# Designing a minibinder against a tyrosine recombinase domain

A histidine on a loop marks this binding site, with hydrophobic side chains to one side and a cluster of arginines to the other. It belongs to a Tyr recombinase domain-containing protein from Pseudomonadota, and the sequence used may be just one domain. Nothing here is measured in a lab: structures and outcomes alike are computed by a model.

Target: MKQARTLNEAELKLVMAHCATRRHAARDRAIVMVSFHLGLRAKEIAALTVGDVRGDDGQIRDQFTLDRSQTKGGVTRTVYLNQKLRRELRSFVPKTAAATDPLFPSQKGGHFSANTMCQLFLDIYGQCGLSGASSHSGRRSFITRLANKGINVRLLAALAGHSSIQVTQRYIDVNPDQLSAAVELL

Starting binder: QPPFLFFGMTASQYEQVQAPVAVWLERAADIDASGGDDDDDDDEREDELLDELFRQMLEIYNQ

Predicted starting complex, target first:
Amino acid sequence: MKQARTLNEAELKLVMAHCATRRHAARDRAIVMVSFHLGLRAKEIAALTVGDVRGDDGQIRDQFTLDRSQTKGGVTRTVYLNQKLRRELRSFVPKTAAATDPLFPSQKGGHFSANTMCQLFLDIYGQCGLSGASSHSGRRSFITRLANKGINVRLLAALAGHSSIQVTQRYIDVNPDQLSAAVELL
Amino acid sequence: QPPFLFFGMTASQYEQVQAPVAVWLERAADIDASGGDDDDDDDEREDELLDELFRQMLEIYNQ
């Protein structure tokens, strides 16, 4: 039986290099980086604001809370930004951007819809010849790559924002330093 | 000194988690093949698959 598409490091590098040829090169490159290094869904990426990633001090945050209270049955979670992603976002986010601005503006200047973000991923991966890759590939690769590093499953579940591990969730004793260090393995 | 983050799996535990990961990706492919335009249903199905994956990994980790 065939598996869902994940991308290895070489394929991710190919995608990143391809983004340089696209009309919105810096934006599309940063979107791919967020997908793979935070493991976010397309709708979550589309909803990000500058203030989510950049603090009042003008620095890119090392963590922030993703608010899912607006979605059906959503649960808030903290996401942790590794050095690679923080460096990318530091380069991408304009100094003049307001905290309420979309992190990734669409061609119209507002937020992408979830559907338009999904189509963006299909266009990018299709142009790279990566058959079967979609907006889900980043999150699946995030989980797979961390699992292959052998990290504690409790850390992995917290990083994935998974709240339905009922009994074991009550025993998870993780802290921000552990979660922050885990994402640096990517 | 290794940080707490690197509660390394034993080699046996690492070997055992490979099958649940593979099954998870196979079931995710079934979602992709049968998915419609309703993104919320796909997200919920993905979360159910993740719950099963993490449950199996936790059993292996607690051995």

The 63-residue binder has an N-terminal loop and two helices. Helix 1 lies against the target's N-terminus and the helix bearing Arg140, while helix 2 runs from target Arg41 past His162 to Val153. Each design is made from the best design so far and compared with it. Mutations always refer to the binder.

## Helix 1 and the start of helix 2

A22S is predicted to be harmless. The alanine in helix 1 only grazes target Gln3, and serine adds a hydrogen bond to it. A bond at this edge may be worth little more than one to water, and the starting design stays.

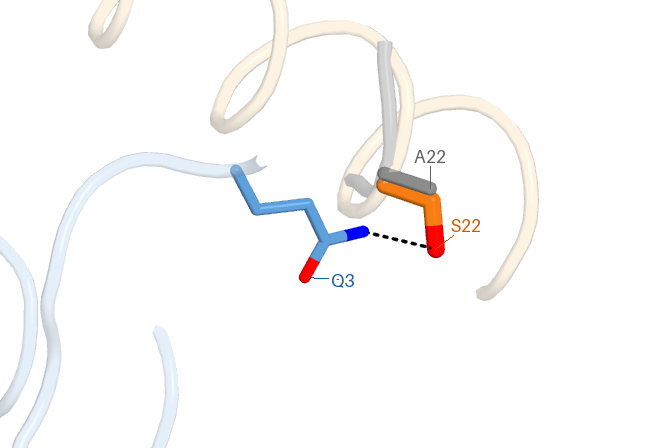
A22S beside target Gln3, with the old side chain in gray, the new one in orange and the target in blue. Each close-up shows one of several predicted models, with close polar atoms joined by dashes; the text follows the consensus of the predictions, so the two can differ.

With W24F, the design is more likely to bind, by the model. Tryptophan in helix 1 rests on target Arg140 and Ile143, whereas phenylalanine rests on Arg140 and Thr144. Binder Val21 also reaches Thr144, and the binder's loop gains contacts with target Gly150 and Asn152. The smaller ring may let the helix settle more snugly. This becomes the best design so far.

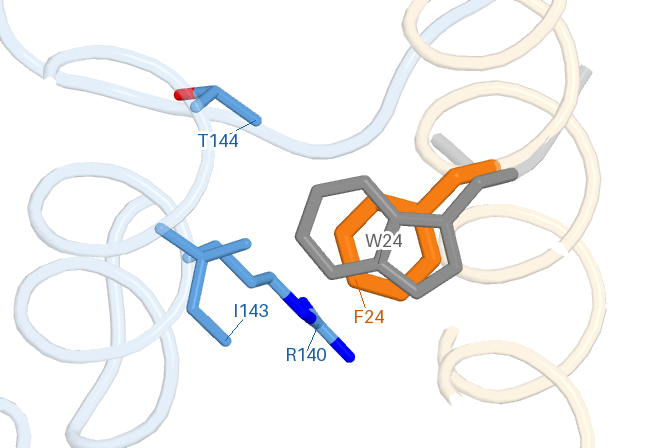
W24F with target Arg140, Ile143 and Thr144.

D40N, early in helix 2, makes no predicted difference. A salt bridge to target Lys43 becomes a hydrogen bond, suggesting that this position does not need its charge. The mutation is not kept.

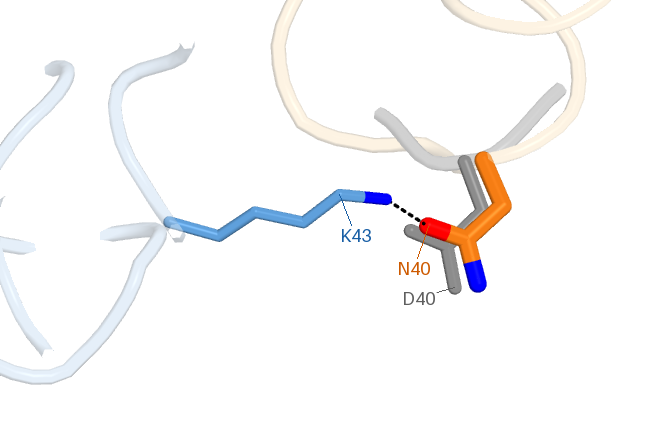
D40N beside target Lys43.

## The binder's loop and the far end of helix 2

Together, L5Y and V17S are predicted to be harmless. Leu5 in the loop lies on target Ala181 and Ala182 and makes a backbone hydrogen bond with Asn152, while Val17 in helix 1 brushes target Ala147. Neither replacement keeps a steady contact. The old contacts may be dispensable, or offset by gains such as a salt bridge from binder Asp47 to target Arg139. Both mutations are dropped.

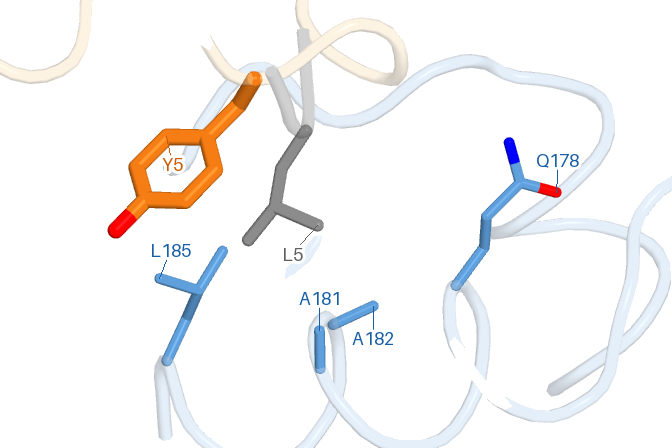
L5Y near target Gln178, Ala181, Ala182 and Leu185.

The pair F54L and Y61E, both in helix 2, is predicted to be helpful. Leucine keeps the phenylalanine's contacts with target Val153, Leu156, Ala157 and His162, giving up Ala160. Tyr61 touches target Val153 and hydrogen-bonds to the backbone of Ile151; glutamate instead lies against Asn152 and Val153 and bonds to the Val153 backbone. In the binder's loop, Phe7 gains contacts as Leu5 loses them.

Leucine may fit the hydrophobic pocket more comfortably, and a carboxylate suits the exposed backbone amides at the start of a target helix. Neither mutation is tried alone, so the credit cannot be divided. Both join W24F in the best design so far.

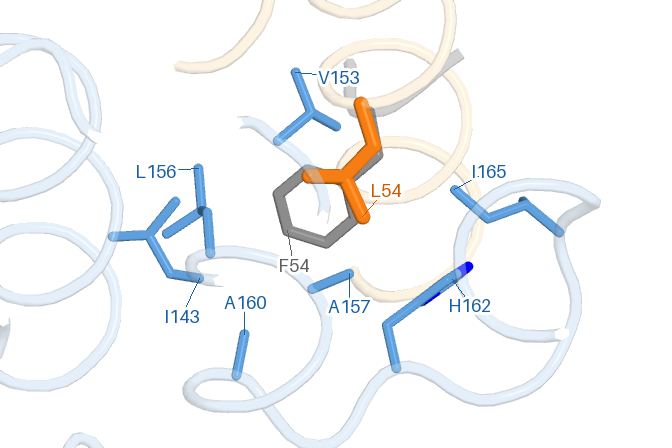
F54L among target Ile143, Val153, Leu156, Ala157, Ala160, His162 and Ile165.

F7N leaves the prediction about level. Phe7 covers target Ile151, Leu155 and Ala181 and bonds through its backbone to Asn152, which asparagine only skims. Binder Phe4 and Leu5 gain contacts nearby, so the loop's hydrophobic residues may stand in for one another. Phe7 is retained.

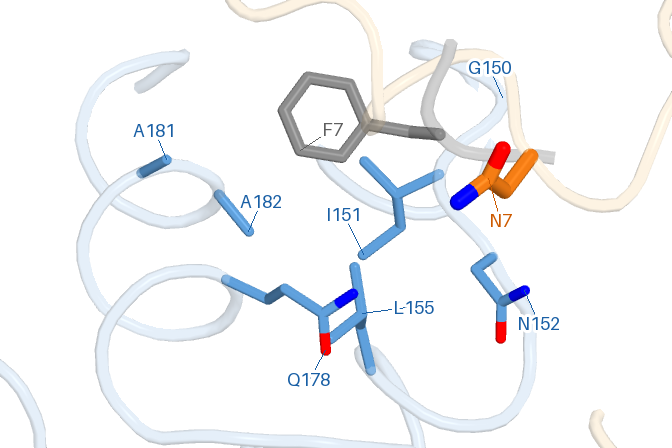
F7N near target Gly150, Ile151, Asn152, Leu155, Gln178, Ala181 and Ala182.

## Helix 1 and the loop leading into it

Combining E26D with A28I makes the design far less likely to bind, by the model. Glu26 rests on target Met1, but the shorter aspartate only grazes Gln3. Ala28 sits against target Arg140, and isoleucine touches Ala4 as well. Binder Ala29 loses target Lys2, and binder Glu46 no longer lies against Arg140. A branched side chain may crowd this spot, and aspartate favors helices less than glutamate does. Either could be responsible, and both are discarded.

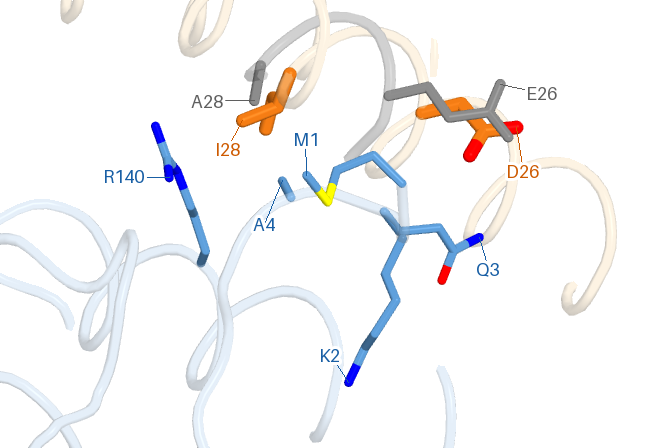
E26D and A28I with target Met1, Lys2, Gln3, Ala4 and Arg140.

F4W is predicted to be harmless. Phe4 in the loop makes only glancing contact with target Lys149 and Gly150, and tryptophan finds no steady partner. The larger ring apparently has nothing to fill, and it is not adopted.

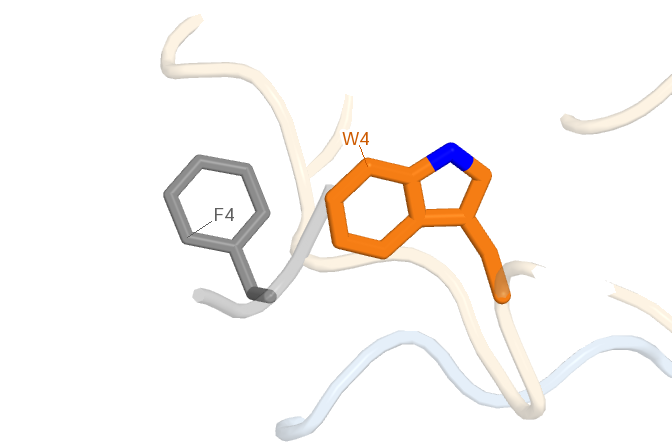
F4W, with the old binder laid onto the new pose and no target residue close enough to draw.

A22R has little predicted effect. Like alanine, arginine merely brushes target Gln3. Together with the serine result, this suggests a tolerant position at the rim, and alanine stays.

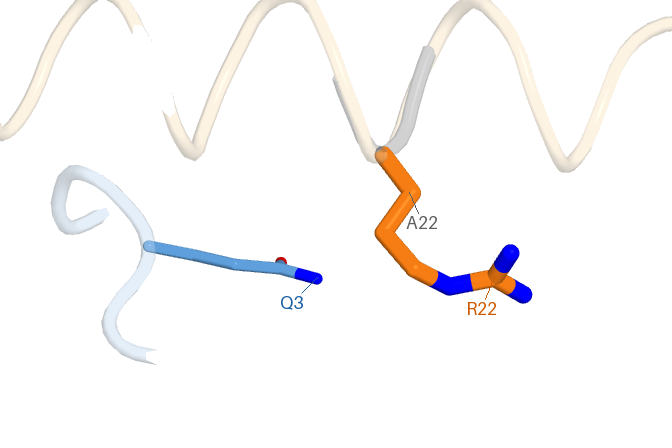
A22R beside target Gln3.

Reversing a charge with E15R is also harmless in the prediction. Neither side chain holds a target contact from this part of helix 1, which probably explains the indifference. The best design so far is unchanged.

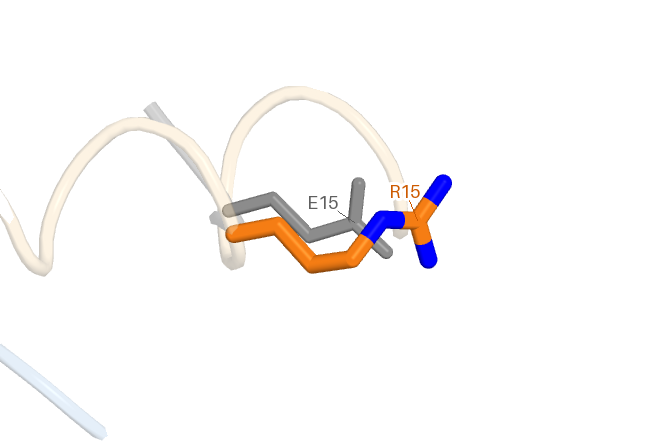
E15R, with no target residue close enough to draw.

With Q18R, the design is about as likely to bind, by the model. Glutamine and arginine both hydrogen-bond from helix 1 to target Asn148, so either long polar side chain seems adequate. Gln18 remains.

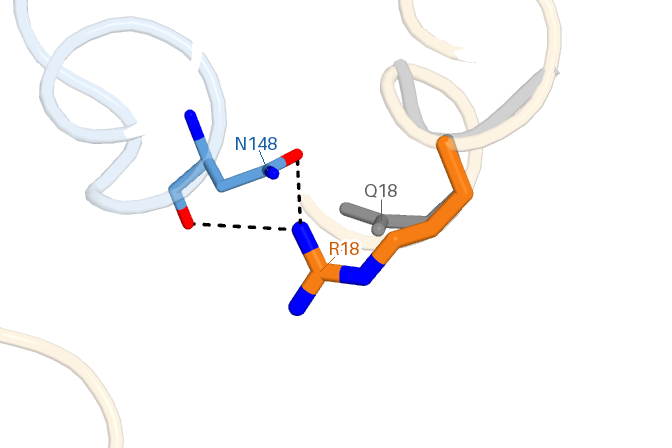
Q18R beside target Asn148.

## The target's His162 region and N-terminus

D51S, in helix 2, is predicted to be harmless. Aspartate lies against target His162 and hydrogen-bonds to both it and Ser164. Serine keeps only the His162 bond, suggesting that the charge and the Ser164 bond add little. It is not carried forward.

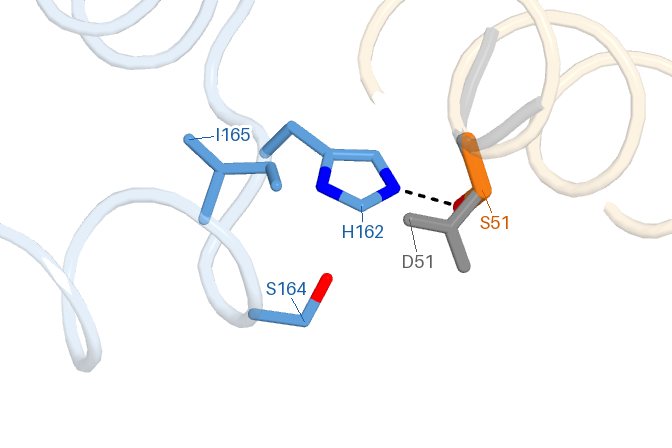
D51S with target His162, Ser164 and Ile165.

The model predicts L25T with A28L to be very harmful. Leu25 nestles among target Gln3, Thr6 and Thr144 and forms a backbone hydrogen bond with Ala4. Threonine loses that bond and only skims Thr6 and Thr144. Leucine at 28 keeps the alanine's contact with target Arg140 and adds a backbone hydrogen bond, but binder Val17 and Gln18 lose target Ala147 and Asn148. Too little bulk at 25, too much at 28, or both may unseat helix 1. Neither mutation is kept.

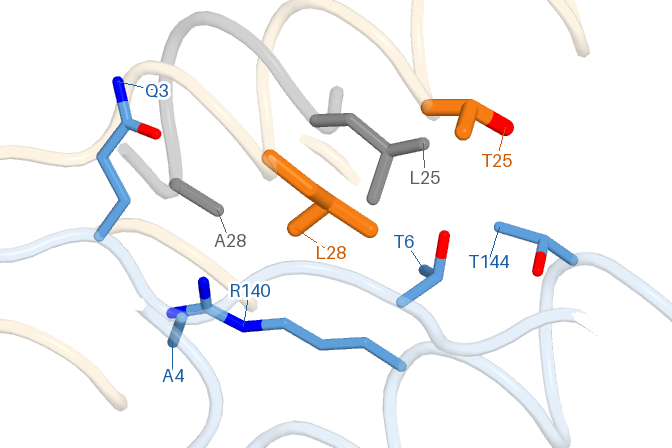
L25T and A28L with target Gln3, Ala4, Thr6, Arg140 and Thr144.

D51A brings no real change in the prediction. Alanine still touches target His162 but makes none of the aspartate's hydrogen bonds. Even the bond that serine preserved therefore seems optional. Asp51 stays in place.

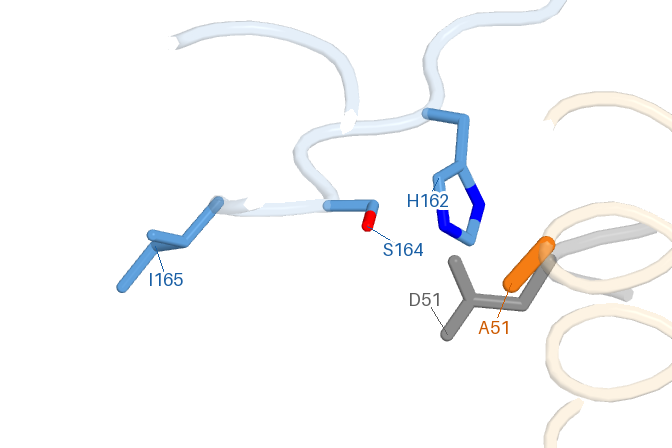
D51A with target His162, Ser164 and Ile165.

L54H is predicted to be strongly harmful. Histidine touches the same target residues as leucine, namely Val153, Leu156, Ala157 and His162, so its contacts alone do not explain the drop. Since phenylalanine also fits here, polarity is a likelier cause than size: burying the ring nitrogens without hydrogen-bond partners is costly. Leucine is retained.

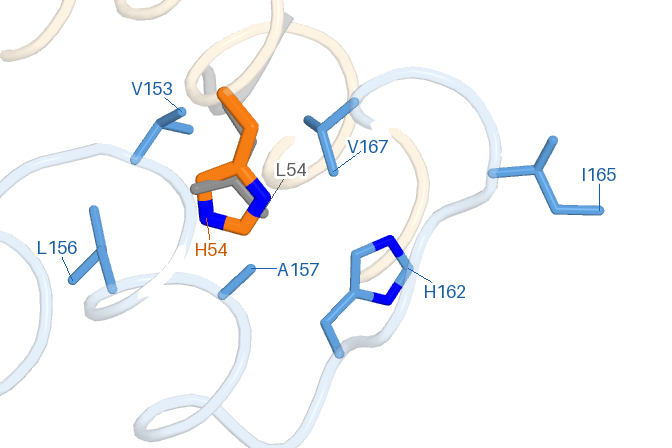
L54H among target Val153, Leu156, Ala157, His162, Ile165 and Val167.

With L25F and L54S together, the design is much less likely to bind, by the model. It cannot be placed on the target with confidence, so no new contacts can be read. Phenylalanine may be too bulky for the niche Leu25 occupies by target Gln3 and Thr6, while serine would leave the pocket by Val153 and Leu156 underfilled and more polar. The two effects cannot be separated, and both mutations are dropped.

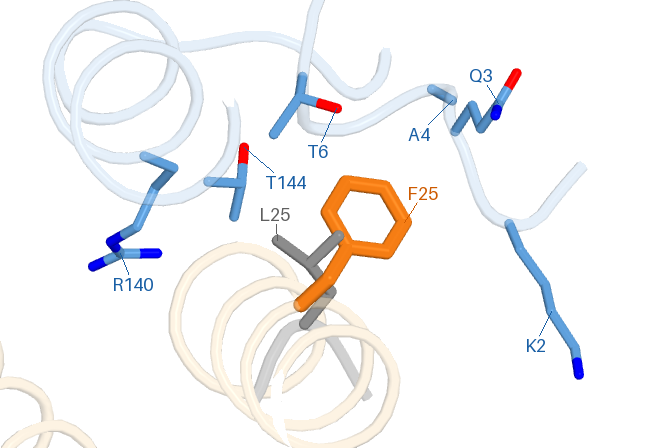
L25F near target Lys2, Gln3, Ala4, Thr6, Arg140 and Thr144.

## The whole interface

The best design overall carries W24F, F54L and Y61E. By the model, it is more likely to bind than the starting design, and its interface is predicted with confidence.

Final binder: QPPFLFFGMTASQYEQVQAPVAVFLERAADIDASGGDDDDDDDEREDELLDELLRQMLEIENQ

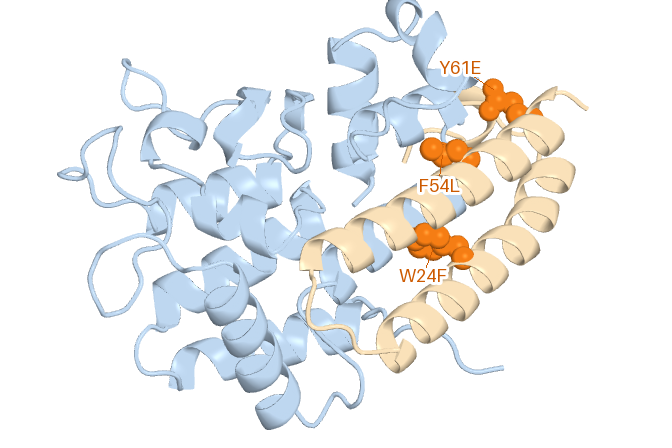
The final complex, with the target in pale blue, the binder in pale orange and the side chains that differ from the start as orange spheres.

The predictions favor a hydrophobic core on each helix. On helix 2, binder position 54 needs a nonpolar side chain against target Val153, Leu156, Ala157 and His162, flanked by binder Leu50, Met57 and Leu58. Leu54 with Glu61, which bonds to the target's Val153 backbone, is the preferred combination.

On helix 1, the predictions favor phenylalanine over tryptophan at 24, against target Ile143 and Thr144. They also support keeping binder Leu25 and Glu26 by the target's N-terminus and a small Ala28 against target Arg140, although that evidence comes from paired mutations.

Binder Asp32, Asp43, Glu46 and Asp47 form salt bridges with the target's Arg41, Arg139 and Arg140. Acids suit this basic patch, but these positions are untested. Binder positions 4, 5, 7, 15, 17, 18, 22, 40 and 51 tolerate the mutations tried, and adding or removing a hydrogen bond there matters little. The changes to avoid, by the model, are a polar residue at 54 and, less certainly, extra bulk at 28 or replacement of Leu25.